Biochemist: We have a nanobody and its target, a DUF952 domain-containing protein from Alphaproteobacteria.

The target sequence: MTAVFKILSLDDWADARRAGVVAPAPIDVKDGCIHLSAEDQVLETARLHFAGRDDLVAVEFAAEDFGDALKWEASRGGALFPHLYAPLPASKAIRARRLSRRISGRYELGEVVS

The starting nanobody: DVQLVESGGGLVQPGGSLRLSCAASGDTSSIKVNGWYRQAPGKQRELVATILGDRYAAYADSVKGRFTISRDNAKNTVYLQMNSLRPEDTAVYYCNAIGVNDRDELVHYWGQGTLVTVSS

Backbone model:
Amino acid sequence: MTAVFKILSLDDWADARRAGVVAPAPIDVKDGCIHLSAEDQVLETARLHFAGRDDLVAVEFAAEDFGDALKWEASRGGALFPHLYAPLPASKAIRARRLSRRISGRYELGEVVS
Amino acid sequence: DVQLVESGGGLVQPGGSLRLSCAASGDTSSIKVNGWYRQAPGKQRELVATILGDRYAAYADSVKGRFTISRDNAKNTVYLQMNSLRPEDTAVYYCNAIGVNDRDELVHYWGQGTLVTVSS
Repeated sequence: MTAVFKILSLDDWADARRAGVVAPAPIDVKDGCIHLSAEDQVLETARLHFAGRDDLVAVEFAAEDFGDALKWEASRGGALFPHLYAPLPASKAIRARRLSRRISGRYELGEVVS
Repeated sequence: DVQLVESGGGLVQPGGSLRLSCAASGDTSSIKVNGWYRQAPGKQRELVATILGDRYAAYADSVKGRFTISRDNAKNTVYLQMNSLRPEDTAVYYCNAIGVNDRDELVHYWGQGTLVTVSS
């Protein structure tokens, strides 16, 4: 099982569970795919693109659940990132963990939230 | 700016079928996320189906296996095929499209709604 992650606010994750689908972020709509992170990418993504936020969760999914809709594509810097060319069902989430911000400002994965 | 117009609603008996259409006009080139929502009297608007591009879709549990969303890019039209209709499917159905404005904020576009009534 290969873990991939979507970073959301707590409120957006609650909305996704109610609706059944994770709402796309603006970049997802612009690019026509849902941007995800690999396990070794998720904390850097939080640091680079979500800095200062204390309301974040990383929602875990299995890459194998998406078949050929999930593509590993080069992004800036040359590394491969998981891009999902399908809507992201909330029911496929394995778990959601709080992204805890240390005093230094660095993120780490924290407690499981429902 | 994007304008959405639904059609195809009506009165149908339980077990019947309907096909809803949503024609899009205006600046549609950037629209990659489309959906159908519904609102029954006294209830909140709920997602029914969503499609990314023209191939991959997701559905609310209540309609999975009975409803199919599709998109015809040549016609700028999104469809909802509704089979095995039940009285609880009675609602106003709204077409939705999601774009992004110049400030990188999501913009939801909505049609006027089309009424589907499932009753014997």

Where do they meet?

Structural biologist: On a patch of target loops and helical residues. The nanobody's CDR1 and CDR3 face target Pro26, Val29, Lys30 and Gly32, while CDR2 lies along target Tyr85, Ala86 and Pro87 and reaches Asp68. Numbering runs sequentially along each chain, with no antibody scheme. All structures and outcomes here are computed, and none is confirmed by experiment.

Biochemist: What does I98V do in CDR3?

Structural biologist: It raises predicted affinity and becomes the baseline. Ile98 only grazes target Pro24 and Val29, whereas valine settles against Val29, and binder Val33 gains contact with Pro24. The shorter side chain may let the surfaces fit more closely.

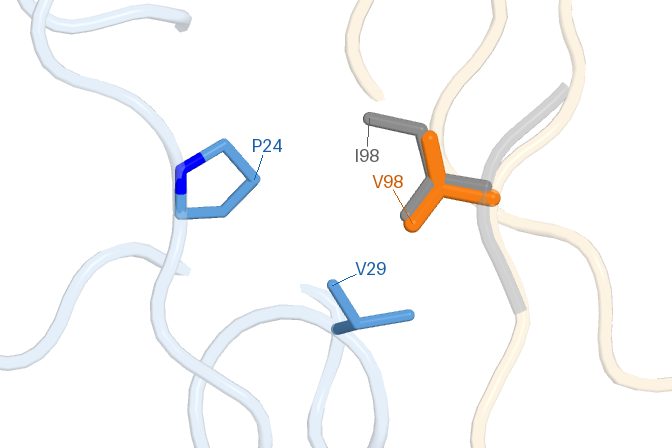
I98V near target Pro24 and Val29, with the old side chain gray, the new one orange and target residues blue. In every panel, a dashed line is a polar contact in that particular model; the text goes by what most predictions agree on, which may be fewer bonds.

Biochemist: And A57G/A58V in CDR2?

Structural biologist: Predicted affinity is higher, so both are carried forward. Gly57 gives up a faint touch on target Pro87, while Val58 spans Pro87 and Pro89. Binder Leu52 gains target Cys33, though binder Val33, Thr50 and Val98 lose some packing. Neither mutation can take the credit alone.

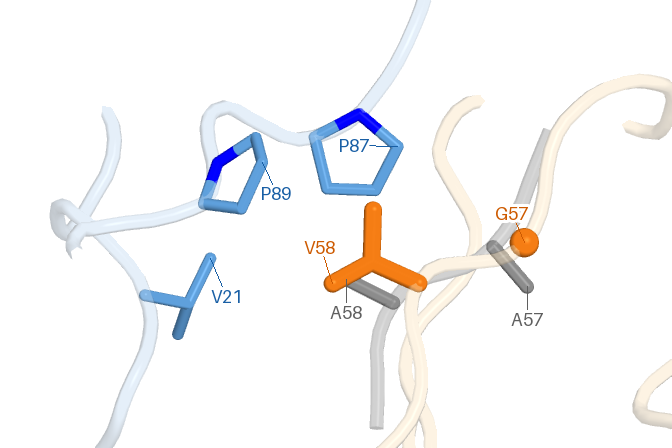
A57G/A58V with target Val21, Pro87 and Pro89.

Biochemist: What about S30F/L52M?

Structural biologist: That pair lowers predicted affinity. In CDR1, Ser30 skims target Val29, and phenylalanine finds no lasting partner. Met52 keeps most of leucine's contacts but trades target Tyr85 for Asp28, and binder Lys32 leaves target Gly32. A flexible methionine or an unused aromatic ring could be the cost.

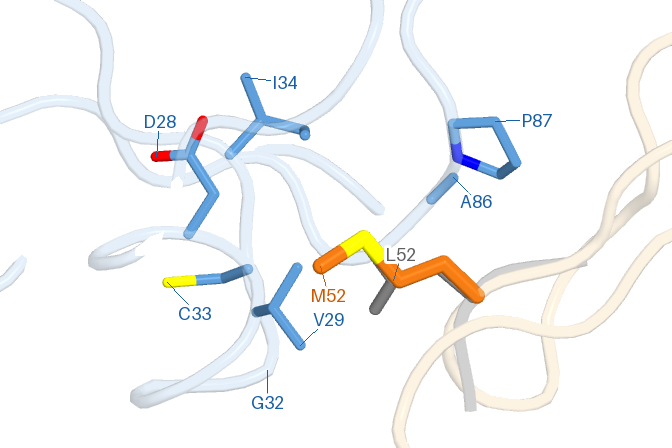
L52M among target Asp28, Gly32, Cys33, Ile34, Ala86 and Pro87.

Biochemist: How does Y56G/V58L fare?

Structural biologist: Its predicted affinity is lower than the baseline's. Binder Tyr56 hydrogen-bonds to target Asp68 and rests against Ala69 and Ala86. Glycine can do neither, and binder Arg55 also loses its salt bridge to Asp68. Leu58 adds target Val21, apparently without making up the difference.

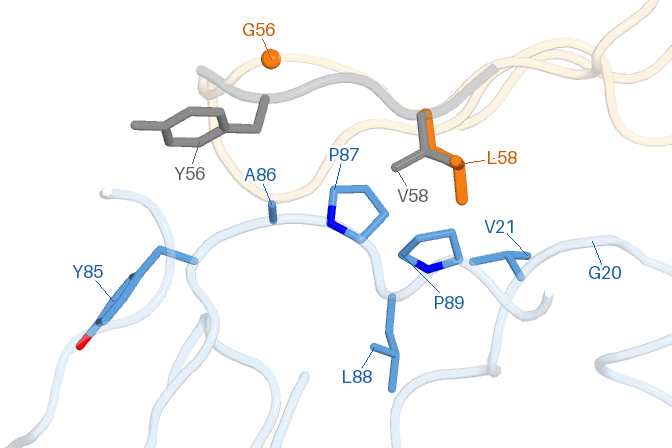
Y56G/V58L with target Val21, Tyr85, Ala86, Pro87 and Pro89.

Biochemist: And L52I by itself?

Structural biologist: Predicted affinity is essentially unchanged, and leucine stays. Isoleucine holds target Gly32, Ile34, Ala86 and Pro87 while letting go of Cys33 and Tyr85. The patch seems to accept either branched hydrophobic side chain.

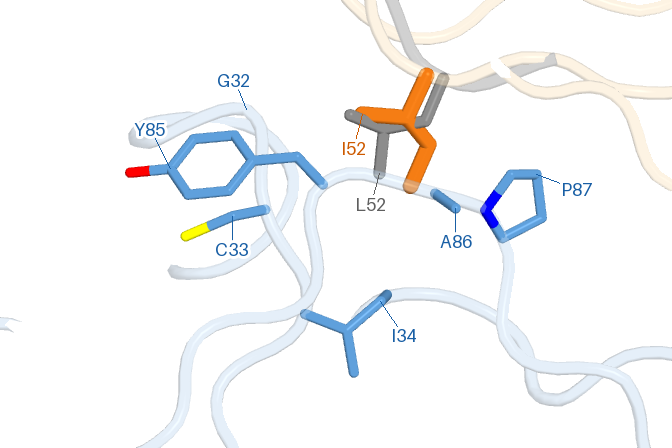
L52I against target Gly32, Cys33, Ile34, Tyr85, Ala86 and Pro87.

Biochemist: What comes of V58T/L106I?

Structural biologist: Lower predicted affinity. Thr58 keeps target Pro87 and Pro89 and adds a hydrogen bond to the Pro87 backbone. In CDR3, Ile106 meets target Pro26 and Val29 as leucine does. Only binder Lys32's contact with Val29 disappears, so the contacts explain little, but an extra hydrogen bond guarantees no gain.

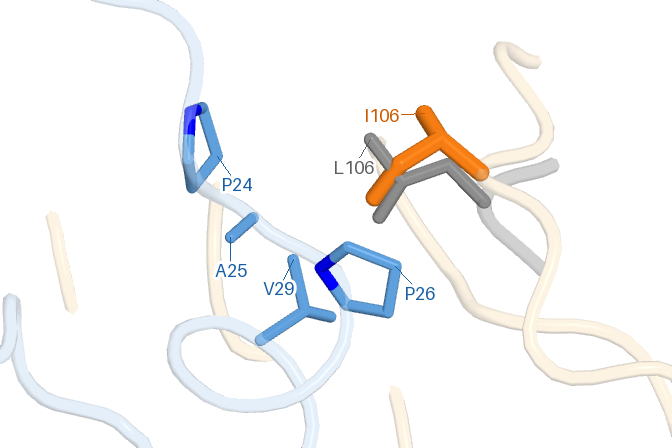
L106I beside target Pro24, Ala25, Pro26 and Val29.

Biochemist: What happens with L52P/L106M?

Structural biologist: Predicted affinity is far lower. The variant has no reliable placement on the target, so there are no new contacts to read. Proline restricts the backbone and might distort CDR2 where Leu52 normally nestles, but Met106 may also be responsible.

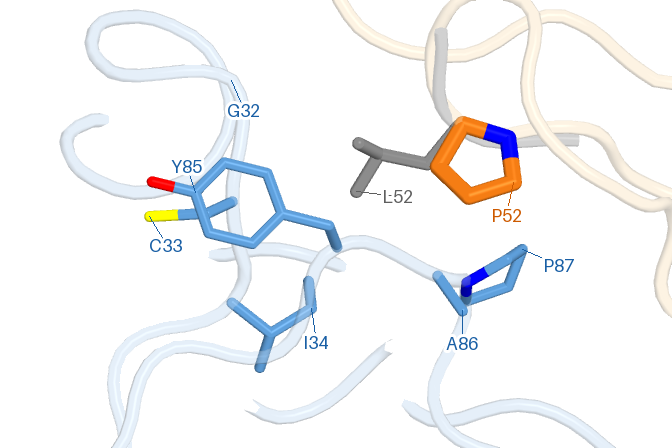
L52P, with the variant laid onto the earlier design's pose, near target Gly32, Ile34, Tyr85 and Pro87.

Biochemist: And V58A/H108T?

Structural biologist: Predicted affinity barely moves, so the baseline stands. Ala58 keeps target Pro87 and drops Pro89, while neither histidine nor threonine at binder position 108 engages the target steadily. Reaching Pro89 looks optional.

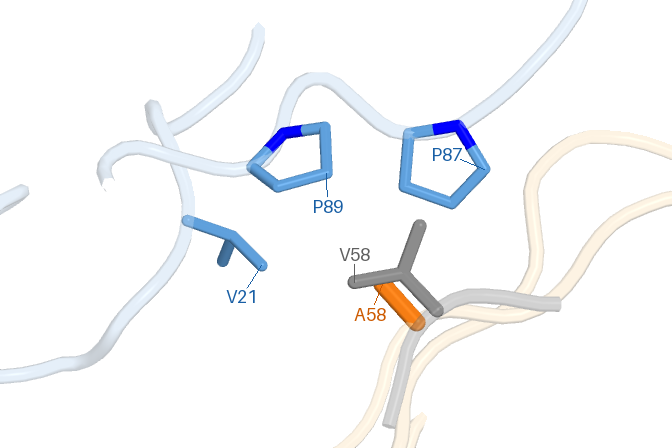
V58A with target Val21, Pro87 and Pro89.

Biochemist: What does K32L do in CDR1?

Structural biologist: It leaves predicted affinity much lower. Binder Lys32 lies against target Val29 and Gly32 and hydrogen-bonds to the backbone of target Lys30. Leucine adds contacts with target Pro24 and Asp28, but its side chain cannot donate that bond. Binder Leu52 and Leu106 lose contacts too, suggesting that the lysine helps seat the neighboring loops.

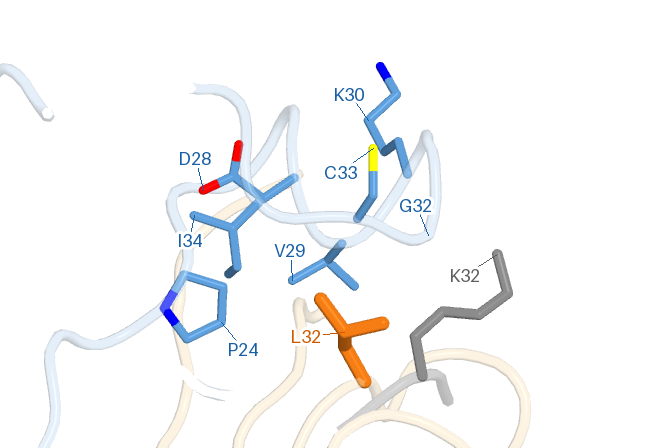
K32L among target Pro24, Asp28, Val29, Lys30 and Gly32.

Biochemist: How about T50S/D104R?

Structural biologist: Predicted affinity falls steeply. In CDR2, Ser50 still touches target Pro87 as threonine does. In CDR3, however, Arg104 replaces aspartate's salt bridge to target Lys30 with a mere brush against Pro26. Binder Lys32's hydrogen bond and Arg55's salt bridge also go. Putting a positive charge near a lysine is the likelier culprit, though it isn't isolated.

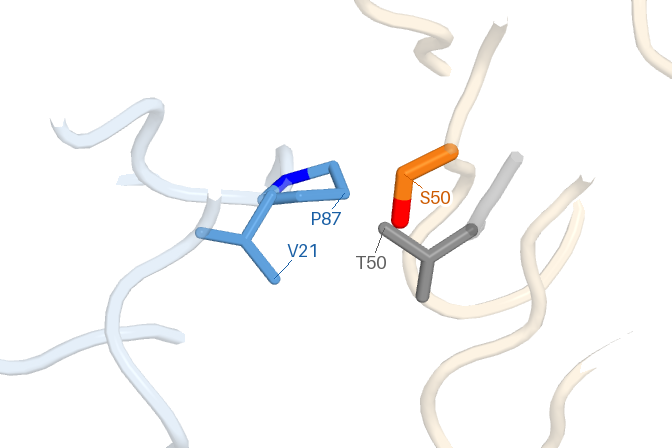
T50S beside target Val21 and Pro87.

Biochemist: What is the result for L52F/Y56R?

Structural biologist: Far lower predicted affinity. Phe52 retains leucine's contacts except target Tyr85. Arg56 loses tyrosine's hold on target Asp68, Ala69 and Ala86, and only skims Pro87. Binder Lys32's hydrogen bond and Arg55's salt bridge vanish as well. Either mutation could be unsettling the fit.

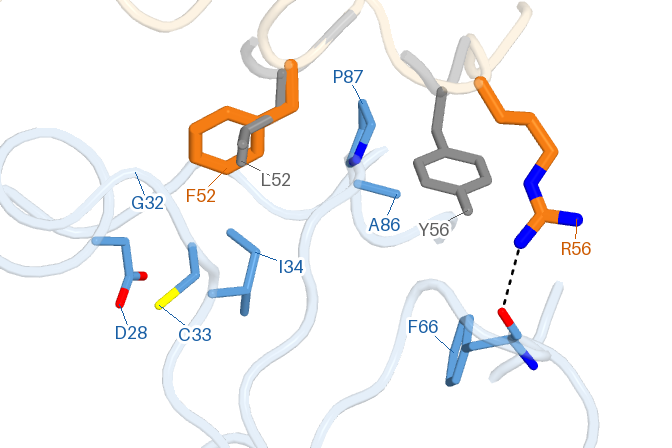
L52F/Y56R with target Gly32, Cys33, Ile34, Phe66, Ala86 and Pro87.

Biochemist: And V58A/V98Q?

Structural biologist: Predicted affinity is higher, making this the new baseline. Val98 has only a marginal contact with target Val29 by now, and the longer glutamine rests against it. Ala58 exchanges target Pro89 for Val21, while binder Val33 regains Pro24 and Thr50 regains Val21. Since V58A makes little difference alongside H108T, Gln98 plausibly contributes, but it is never tested alone.

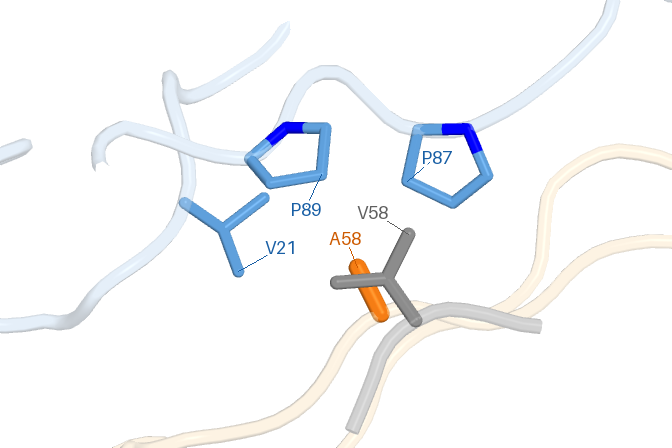
V58A near target Val21, Pro87 and Pro89.

Biochemist: What about D54N/H108N?

Structural biologist: Predicted affinity stays about level, and neither is kept. These binder positions, in CDR2 and CDR3, make no persistent target contact before or after, which fits the lack of effect.

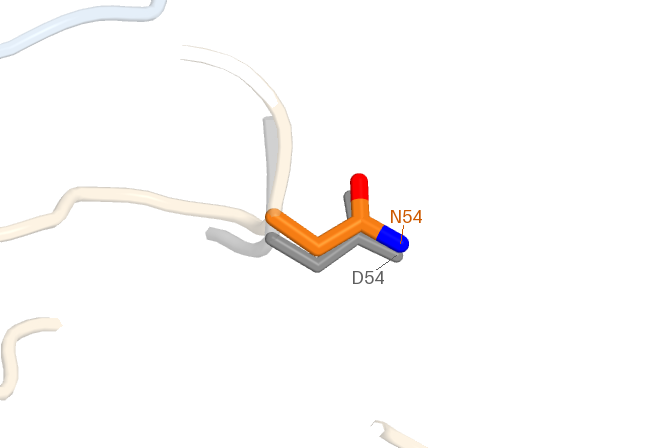
D54N, with no target residue close enough to be drawn.

Biochemist: How does D104E/L106F turn out?

Structural biologist: Predicted affinity is much lower. Glu104 keeps the negative charge but loses the salt bridge, hardly reaching target Lys30. Phe106 retains target Pro26 and loses Val29. Binder Lys32's hydrogen bond and Val100's contact with Pro26 also disappear. Both replacements are larger, so this corner may demand a precise fit as well as the matching charge.

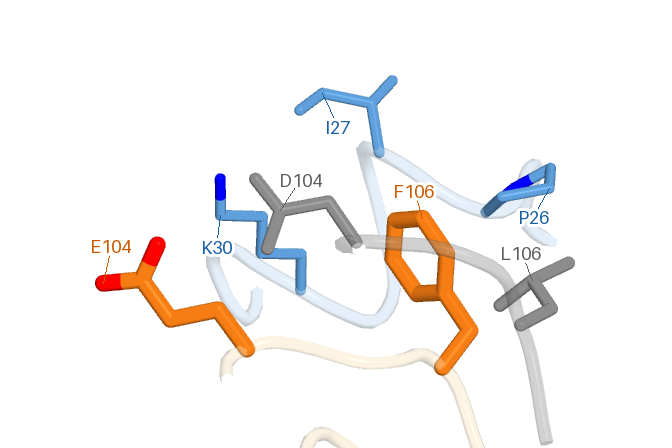
D104E/L106F, with the old binder laid onto the new pose, near target Pro26, Ile27 and Lys30.

Biochemist: And Y56R alone?

Structural biologist: On its own it makes predicted affinity far lower. Arginine might seem a natural partner for target Asp68, yet it forms no salt bridge and only grazes Phe66, Ala69, Ala86 and Pro87. Tyrosine probably suits the spot because its flat ring covers the alanines while holding a hydroxyl toward Asp68.

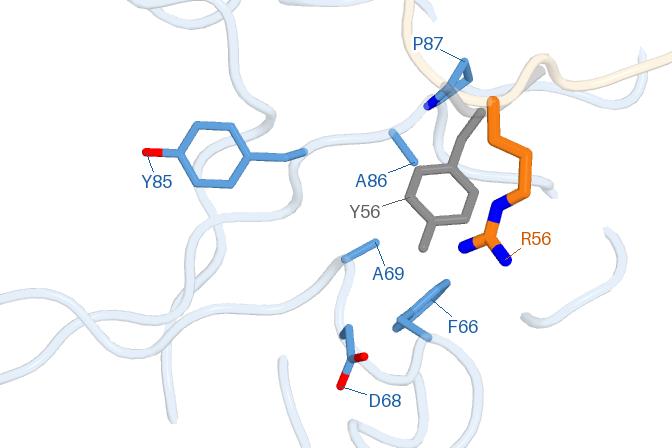
Y56R with target Phe66, Asp68, Ala69, Ala86 and Pro87.

Biochemist: What does Y59I/L106M give?

Structural biologist: A large drop in predicted affinity. No dependable complex emerges. In the baseline, CDR2's Tyr59 only brushes target Gly20 and Val21, while Leu106 covers Pro26 and Val29. Both variants carrying Met106 lack a reliable pose, which casts suspicion on it, although each has another mutation.

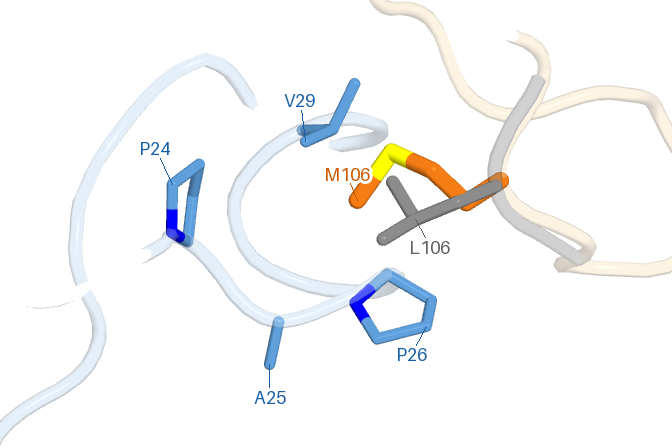
L106M, with the variant laid onto the earlier design's pose, near target Pro24, Ala25, Pro26 and Val29.

Biochemist: What about R55L?

Structural biologist: Predicted affinity is about the same, and arginine stays. Leucine gives up the salt bridge to target Asp68 and finds no other steady contact, and binder Tyr56 loses its hydrogen bond there too. Those polar links evidently add little on balance, perhaps because water competes for them. Tyr56's value may therefore lie mainly in its ring.

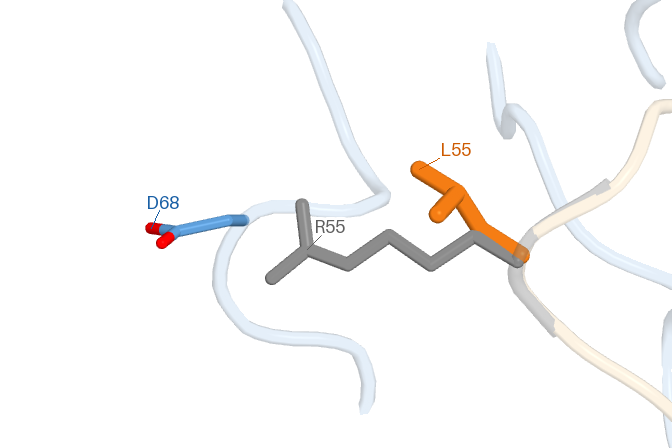
R55L beside target Asp68.

Biochemist: And R55G?

Structural biologist: Here predicted affinity is far lower. The binder no longer has a convincing position on the target. Losing the Asp68 salt bridge cannot be the whole reason, since leucine loses it too. More likely, glycine's flexibility loosens the CDR2 loop that presents Leu52 and Tyr56.

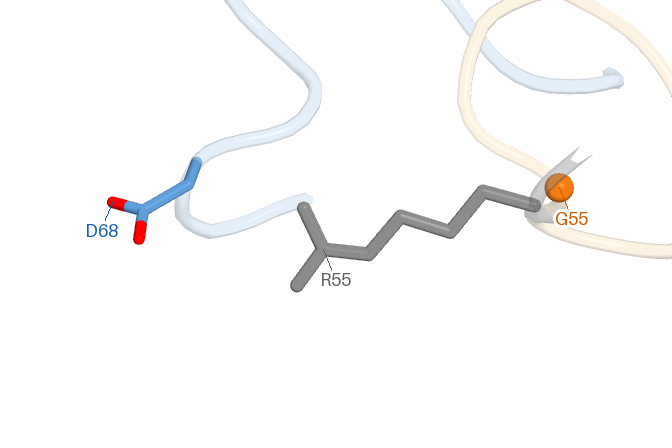
R55G beside target Asp68.

Biochemist: Which design is best overall?

Structural biologist: The baseline set by V58A/V98Q. It differs from the start only by A57G/I98Q, since position 58 returns to alanine. Its predicted affinity is far higher than the starting nanobody's, and its interface is modelled with confidence.

The final sequence: DVQLVESGGGLVQPGGSLRLSCAASGDTSSIKVNGWYRQAPGKQRELVATILGDRYGAYADSVKGRFTISRDNAKNTVYLQMNSLRPEDTAVYYCNAQGVNDRDELVHYWGQGTLVTVSS

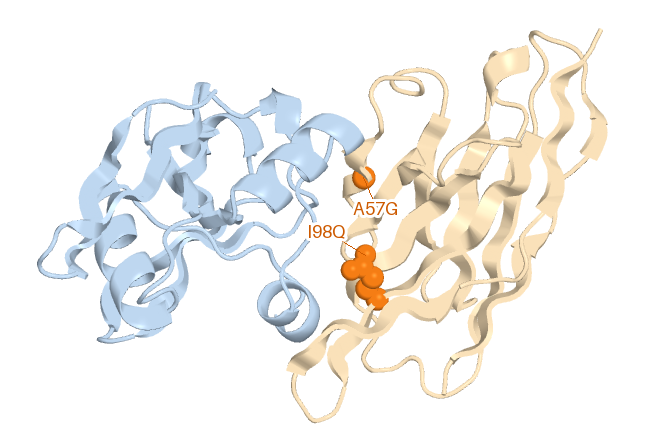
The whole final complex, with the target pale blue, the binder pale orange and the side chains that differ from the start as orange spheres.

Biochemist: So what does this target want from a binder?

Structural biologist: The predictions favor close fit over two neighboring patches. Around target Pro26, Val29 and Lys30, they favor binder Lys32 for its hydrogen bond to the target backbone, Asp104 for its salt bridge, and Val100 and Leu106 as nonpolar cover, with Gln98 against Val29. Around target Ile34, Ala86 and Pro87, they favor leucine or isoleucine at binder position 52, tyrosine at 56, and a small alanine or valine at 58. Binder position 55 can be arginine or leucine, and positions 54 and 108 tolerate the polar swaps tried.

The clearest things to avoid are leucine at 32, arginine at 56 and glycine at 55. On the weaker evidence of paired mutations, the predictions also disfavor proline at 52, a longer or positive side chain at 104, and methionine or phenylalanine at 106.